# Shaping a nanobody against a LisH domain-containing protein

How does a binder match a surface where acidic and basic side chains lie among leucines and aromatic rings? Covering nonpolar groups is generally favorable, but burying a charge without a partner is costly. This site on a LisH domain-containing protein from Eubacteriales poses that problem for a nanobody.

Target sequence: MLTKESKTVLYHLYKEYCLRRSNGLSRSASKEFDSSESVQKLLFPDWSVSDVDDCMCELGRNGYLDNHHASDFIYDSSLTDKAIVTMENQKKETLLNVVNFLAQFIP

Starting nanobody: EVQLVESGGGQVETGGSLRLSCQASGSTSDLRTMAWFRQRPGKEREFVATINLRYGIPTYGSSVKGRFTISRDNAKSTVYLQMNSLKPEDTAVYYCYAKNAGVVSWGQGTQVTVSS

Predicted structure:
Amino acid sequence: MLTKESKTVLYHLYKEYCLRRSNGLSRSASKEFDSSESVQKLLFPDWSVSDVDDCMCELGRNGYLDNHHASDFIYDSSLTDKAIVTMENQKKETLLNVVNFLAQFIP
Amino acid sequence: EVQLVESGGGQVETGGSLRLSCQASGSTSDLRTMAWFRQRPGKEREFVATINLRYGIPTYGSSVKGRFTISRDNAKSTVYLQMNSLKPEDTAVYYCYAKNAGVVSWGQGTQVTVSS
């Protein structure tokens, strides 16, 4: 179970992964996110670096990121396959809910 | 594959400055991150600084923040580490690091010695 803020971070990392894939980057290259400071500046400029780092640590503890740590922050990170599968399943559930809603109007 | 060559190491007195260079060659088109690590005598290799090559965003280890500056020259496929206000505890072999599509490459290392 993730906090709301960590779900938000996971969602935006996944969106960036998908954008990179659509631009032709390999799966391995698309999963690579640098330091927590780099993620903050690129994706969460209105958040503190400390809060982004904390969320990324939570994602790491829950198997959504592979993180490498300096003393007090993440210097290198990558999305796990678990993260990608989790976000893909959310897409499927959203689509299914729309299909089920529309199905009630078909004789 | 990416090959990394460091230069600029040497001996300097406490309070002095040095600038390290690391030139990347080979298949650099997917190179996204370069960094500096160091290995102090009797210690494990430790993180010093990293820079995102696409956006130029640097991140520093706490022991060097405010004293060291990492920068890039993408035209030369080179990153630099400007080391100011050097202390004896900065004495180490400094290694260049690159990550290219998930594959890590290391340089051979360059010795920095800071005398008191």
């Amino acid at each position: 179970m993730l906090t709301k803020e960590s779900k938000t971070v996971l969602y935006h990392l996944y969106k960036e992964y998908c954008l990179r894939r659509s631009n032709g980057l390999s799966r391995s290259a698309s999963k690579e996110f640098d330091s927590s400071e780099s993620v903050q500046k690129l994706l969460f400029p209105d958040w503190s670096v400390s809060d982004v780092d904390d969320c990324m640590c939570e994602l790491g503890r829950n198997g959504y990121l592979d993180n490498h740590h300096a003393s007090d922050f993440i210097y290198d990170s990558s999305l796990t396959d678990k993260a990608i599968v989790t976000m893909e399943n959310q897409k499927k559930e959203t689509l299914l809910n729309v299909v089920n809603f529309l199905a009630q109007f078909i004789p | 594959e990416v090959q990394l060559v460091e230069s600029g190491g040497g001996q300097v007195e406490t309070g002095g400055s040095l600038r390290l260079s690391c030139q990347a060659s080979g298949s650099t088109s997917d190179l996204r991150t370069m960094a500096w690590f160091r290995q102090r005598p009797g210690k494990e290799r430790e993180f010093v600084a990293t820079i995102n090559l696409r956006y130029g965003i640097p991140t520093y280890g706490s022991s060097v923040k405010g004293r060291f500056t990492i920068s890039r020259d993408n035209a030369k496929s080179t990153v630099y580490l400007q080391m100011n206000s050097l202390k004896p505890e900065d004495t180490a072999v400094y290694y260049c690091y690159a990550k290219n599509a998930g594959v890590v490459s290391w340089g051979q290392g360059t010795q920095v010695t800071v005398s008191s």

Residues are numbered sequentially along each chain, not by an antibody scheme. All structures and binding outcomes here are computed rather than measured. Each step compares one binder mutation with the baseline, the best design so far.

## 1. I to R at position 57

In the binder's CDR2 loop, I57 rests against target S38 and K41. What does arginine do here?

Prediction: Predicted affinity decreases sharply, and no reliable binding pose emerges. A positive charge beside target K41 may be repelled.

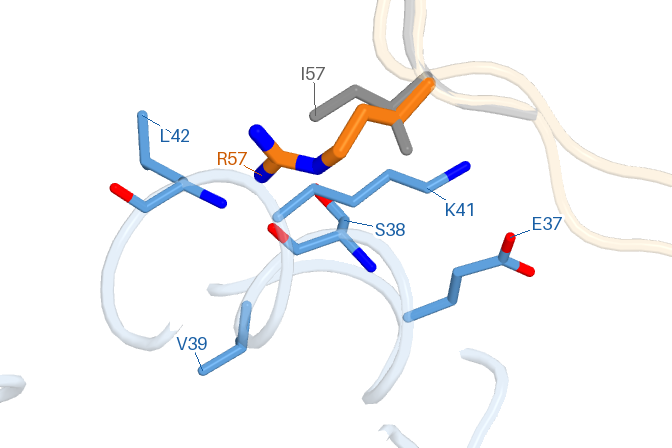
I to R at position 57, overlaid on the earlier pose near target S38 and K41, with the old side chain gray, the new one orange and target residues blue. Only one of the repeated predictions is pictured each time, with dashes for its possible hydrogen bonds; some don't hold up in repeat predictions, and the text doesn't count them.

## 2. I to L at position 57

Can leucine replace binder I57 against target S38 and K41?

Prediction: Predicted affinity is about the same, so I57 stays. L57 keeps the S38 contact but loses K41, while binder R54 gains contact with target L25. The position seems to tolerate a similarly sized nonpolar group.

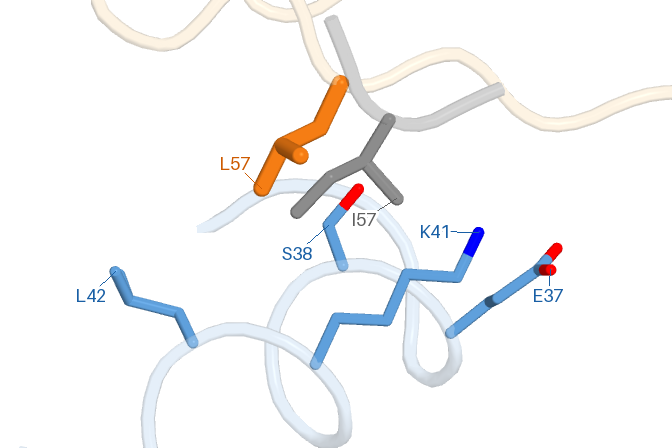
I to L at position 57, near target S38 and K41.

## 3. T to L at position 59

Binder T59, in CDR2, hydrogen-bonds to target S35 and E37 and lies against S35 and F73. How does leucine fare?

Prediction: A large decrease in predicted affinity follows, with no dependable pose. Leucine lacks the hydroxyl and is probably too bulky.

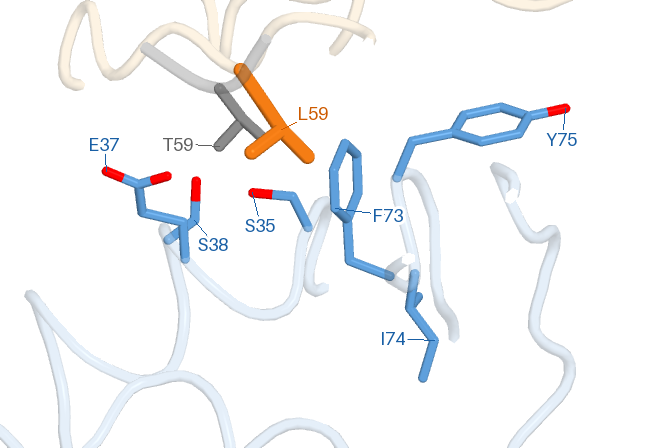
T to L at position 59, near target S35, E37 and F73.

## 4. K to L at position 99

In CDR3, binder K99 lies against target E32 and D76, forming salt bridges with both. What happens with leucine?

Prediction: Predicted affinity decreases steeply. The binder cannot be placed with confidence, plausibly because both carboxylates lose their positive partner.

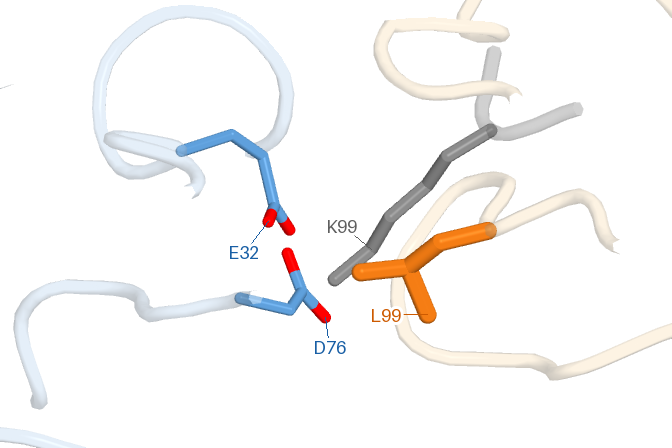
K to L at position 99, near target E32 and D76.

## 5. T to N at position 59

Can asparagine take over binder T59's hydrogen bonds to target S35 and E37 and its contact with F73?

Prediction: The mutation greatly decreases predicted affinity and leaves the pose uncertain. With leucine also disfavored, the site appears to need threonine's compact shape and hydroxyl, beyond polarity alone.

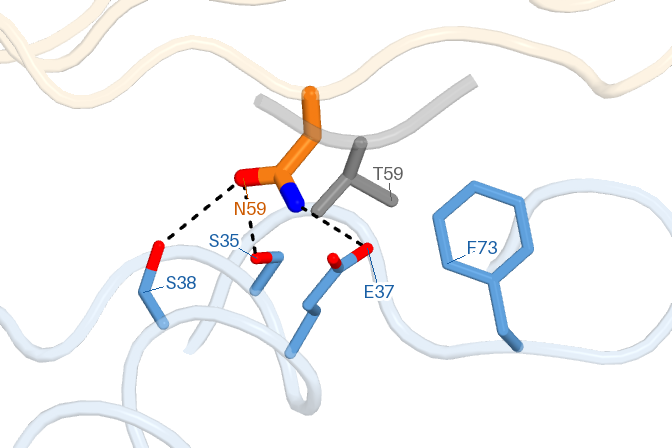
T to N at position 59, near target S35, E37 and F73.

## 6. N to Q at position 52

Binder N52, in CDR2, touches target D34 and hydrogen-bonds to it. Does a longer amide matter?

Prediction: Predicted affinity holds roughly steady, and the baseline keeps N52. Q52 still touches D34 without the hydrogen bond, and binder I57 gains contact with target L42. That bond may be dispensable, or the new contact may compensate.

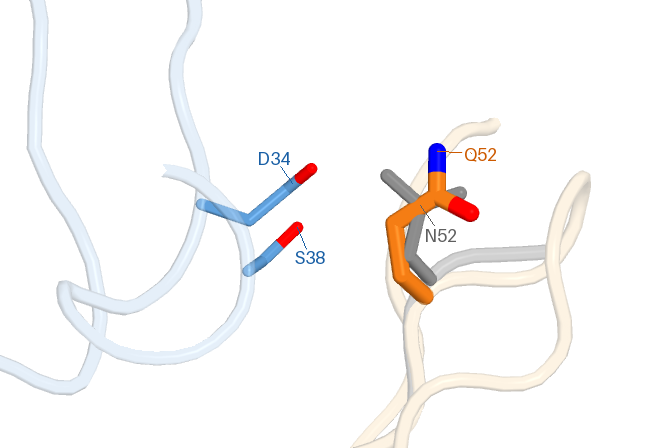
N to Q at position 52, near target D34 and S38.

## 7. T to F at position 50

Binder T50, in CDR2, only grazes target Y75. What comes of placing a phenyl ring here?

Prediction: Predicted affinity decreases greatly, and no convincing complex forms. There is probably too little room for the ring.

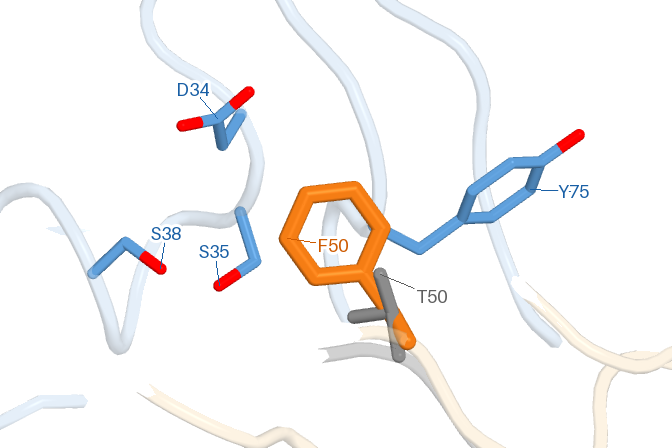
T to F at position 50, near target D34, S35 and Y75.

## 8. N to H at position 52

How does histidine compare with binder N52, the amide hydrogen-bonded to target D34?

Prediction: Predicted affinity decreases, with no trustworthy pose. Since glutamine loses the hydrogen bond without penalty, the rigid ring is the likelier problem.

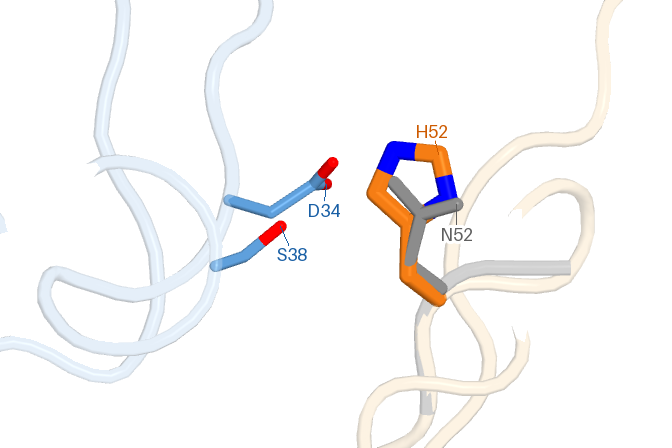
N to H at position 52, near target D34 and S38.

## 9. Y to G at position 55

Binder Y55, in CDR2, leans on target L42. What if its side chain is removed?

Prediction: The result is a decrease in predicted affinity and an unresolved pose. Glycine gives up the nonpolar contact and may loosen the loop.

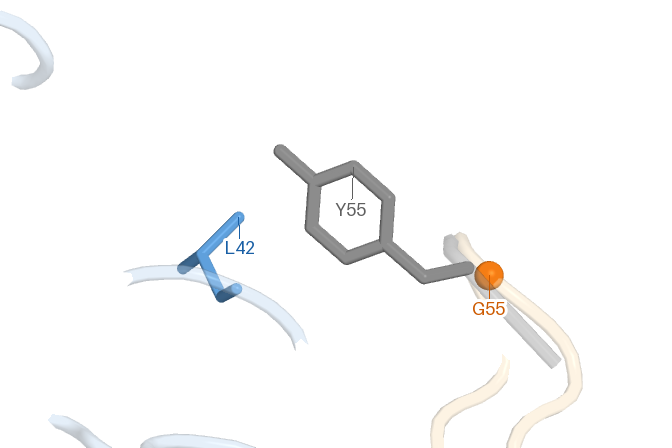
Y to G at position 55, near target L42.

## 10. R to S at position 32

In CDR1, binder R32 brushes target L25 and A29. How does a small, neutral serine fare?

Prediction: Predicted affinity increases, and S32 joins the baseline. The serine sits against target E32. It may help by replacing a long, charged side chain that has little to hold on to.

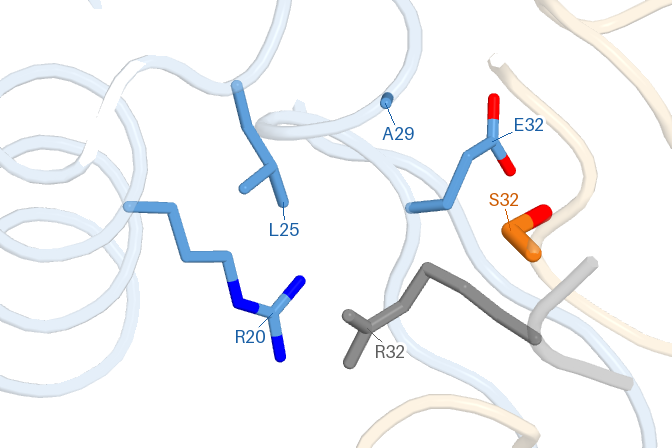
R to S at position 32, near target L25, A29 and E32.

## 11. R to L at position 54

Binder R54, in CDR2, contacts target L25 and lies close to target R20. What does leucine change?

Prediction: An increase in predicted affinity carries L54 into the baseline alongside S32. Leucine nestles against both R20 and L25, probably relieving repulsion between the arginines while supplying nonpolar surface.

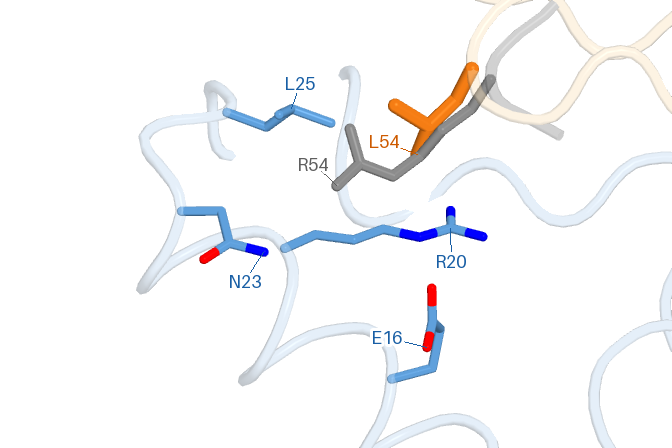
R to L at position 54, near target R20 and L25.

## 12. Y to N at position 55

In the current baseline, binder Y55 touches target E16 and L42 and hydrogen-bonds to E16. Can asparagine fill that role?

Prediction: Predicted affinity decreases sharply. N55 only skims target S38 and L42, and binder L54 loses its contact with target R20. Asparagine seems too short to span this patch.

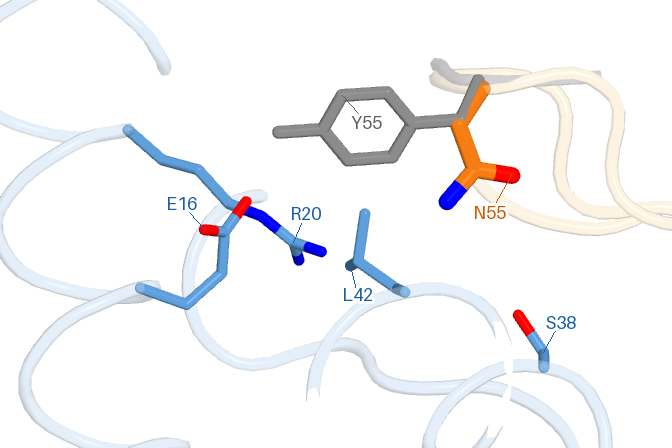
Y to N at position 55, near target E16, R20, S38 and L42.

## 13. Y to F at position 55

Binder Y55 meets target L42 and hydrogen-bonds to E16. What follows from removing only its hydroxyl?

Prediction: This decreases predicted affinity. F55 retains L42 but loses E16 altogether, suggesting that the hydroxyl adds something the ring alone cannot.

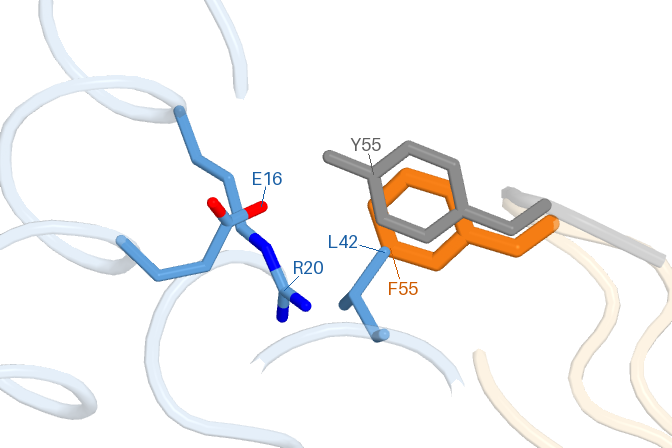
Y to F at position 55, near target E16 and L42.

## 14. L to I at position 54

Binder L54 sits against target R20 and L25. How does its isomer compare?

Prediction: Predicted affinity decreases. I54 touches L25 but no longer R20, so branching closer to the backbone apparently fits less well.

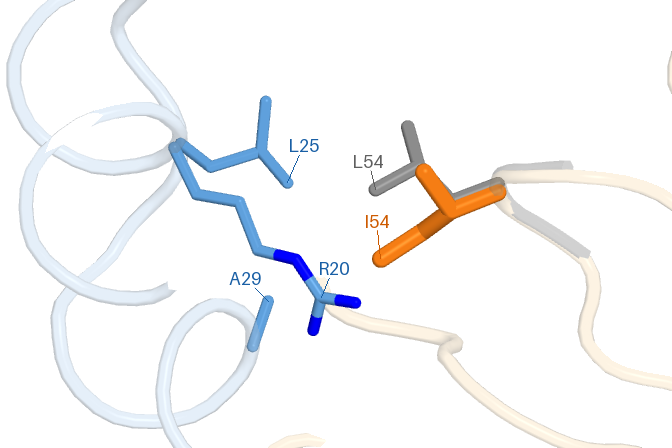
L to I at position 54, near target R20 and L25.

## 15. K to R at position 99

Binder K99 pairs with target E32 and D76. What does a different positive side chain do?

Prediction: There is a decrease in predicted affinity. R99 keeps both salt bridges and adds a hydrogen bond to target H68, so the contacts do not explain the result.

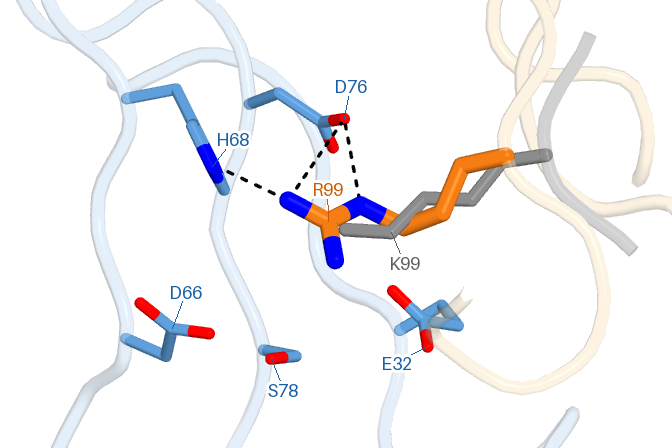
K to R at position 99, near target E32, H68 and D76.

## 16. A to S at position 101

Binder A101, in CDR3, makes marginal contact with target S28. Does adding a hydroxyl matter?

Prediction: Predicted affinity is essentially unchanged, and A101 stays. S101 touches S28 just as lightly, suggesting a peripheral position.

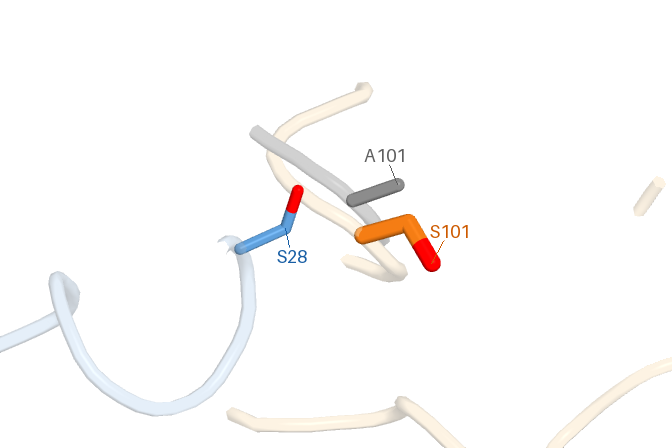
A to S at position 101, near target S28.

## 17. Y to R at position 55

Binder Y55 spans target E16 and L42, hydrogen-bonding to the glutamate. How does arginine fare there?

Prediction: Predicted affinity decreases greatly, although R55 forms a salt bridge with E16 and touches L42. These contacts alone do not explain the loss. The missing ring, or a positive charge near target R20, may be responsible.

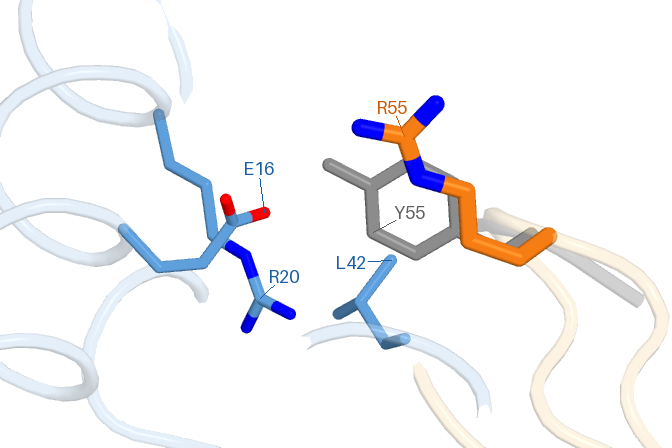
Y to R at position 55, near target E16, R20 and L42.

## What this target wants from a binder

The best design combines R to S at position 32 with R to L at position 54. Its predicted affinity is far higher than the starting nanobody's, and its interface is modelled with moderate confidence.

Final nanobody: EVQLVESGGGQVETGGSLRLSCQASGSTSDLSTMAWFRQRPGKEREFVATINLLYGIPTYGSSVKGRFTISRDNAKSTVYLQMNSLKPEDTAVYYCYAKNAGVVSWGQGTQVTVSS

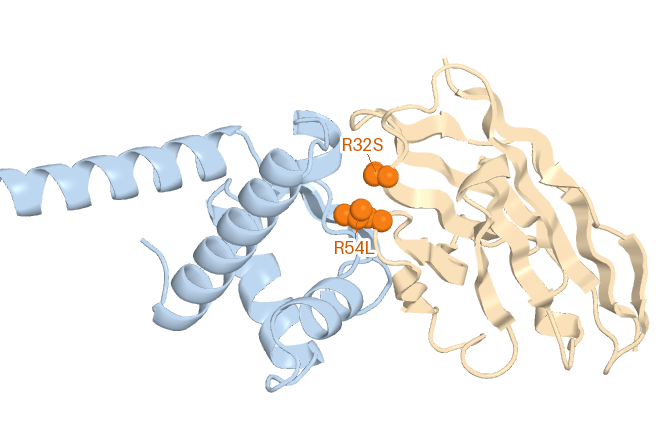
The final complex, with the target pale blue, the binder pale orange and the mutated side chains S32 and L54 as orange spheres.

On the polar side of the interface, the predictions favor binder K99 between target E32 and D76, a compact T59 against target S35 and F73, and an amide at position 52 beside target D34. A small S32 is preferred to arginine. For packing, they favor binder L54 against target R20 and L25, Y55 with both ring and hydroxyl to span target L42 and E16, and isoleucine or leucine at position 57 against target S38.

Other modelled contacts remain untested by mutation. Binder D30 and T33 hydrogen-bond to target S26 and D34, respectively, while framework F37 and F47 together cover target A70, F73 and Y75.

The predictions disfavor arginine at binder positions 54, 55 and 57, near target R20 or K41, as well as phenylalanine at 50, histidine at 52 and small residues at 55. Even conservative swaps at 54, 55 and 99 decrease predicted affinity, so exact shape appears to matter along with chemical class.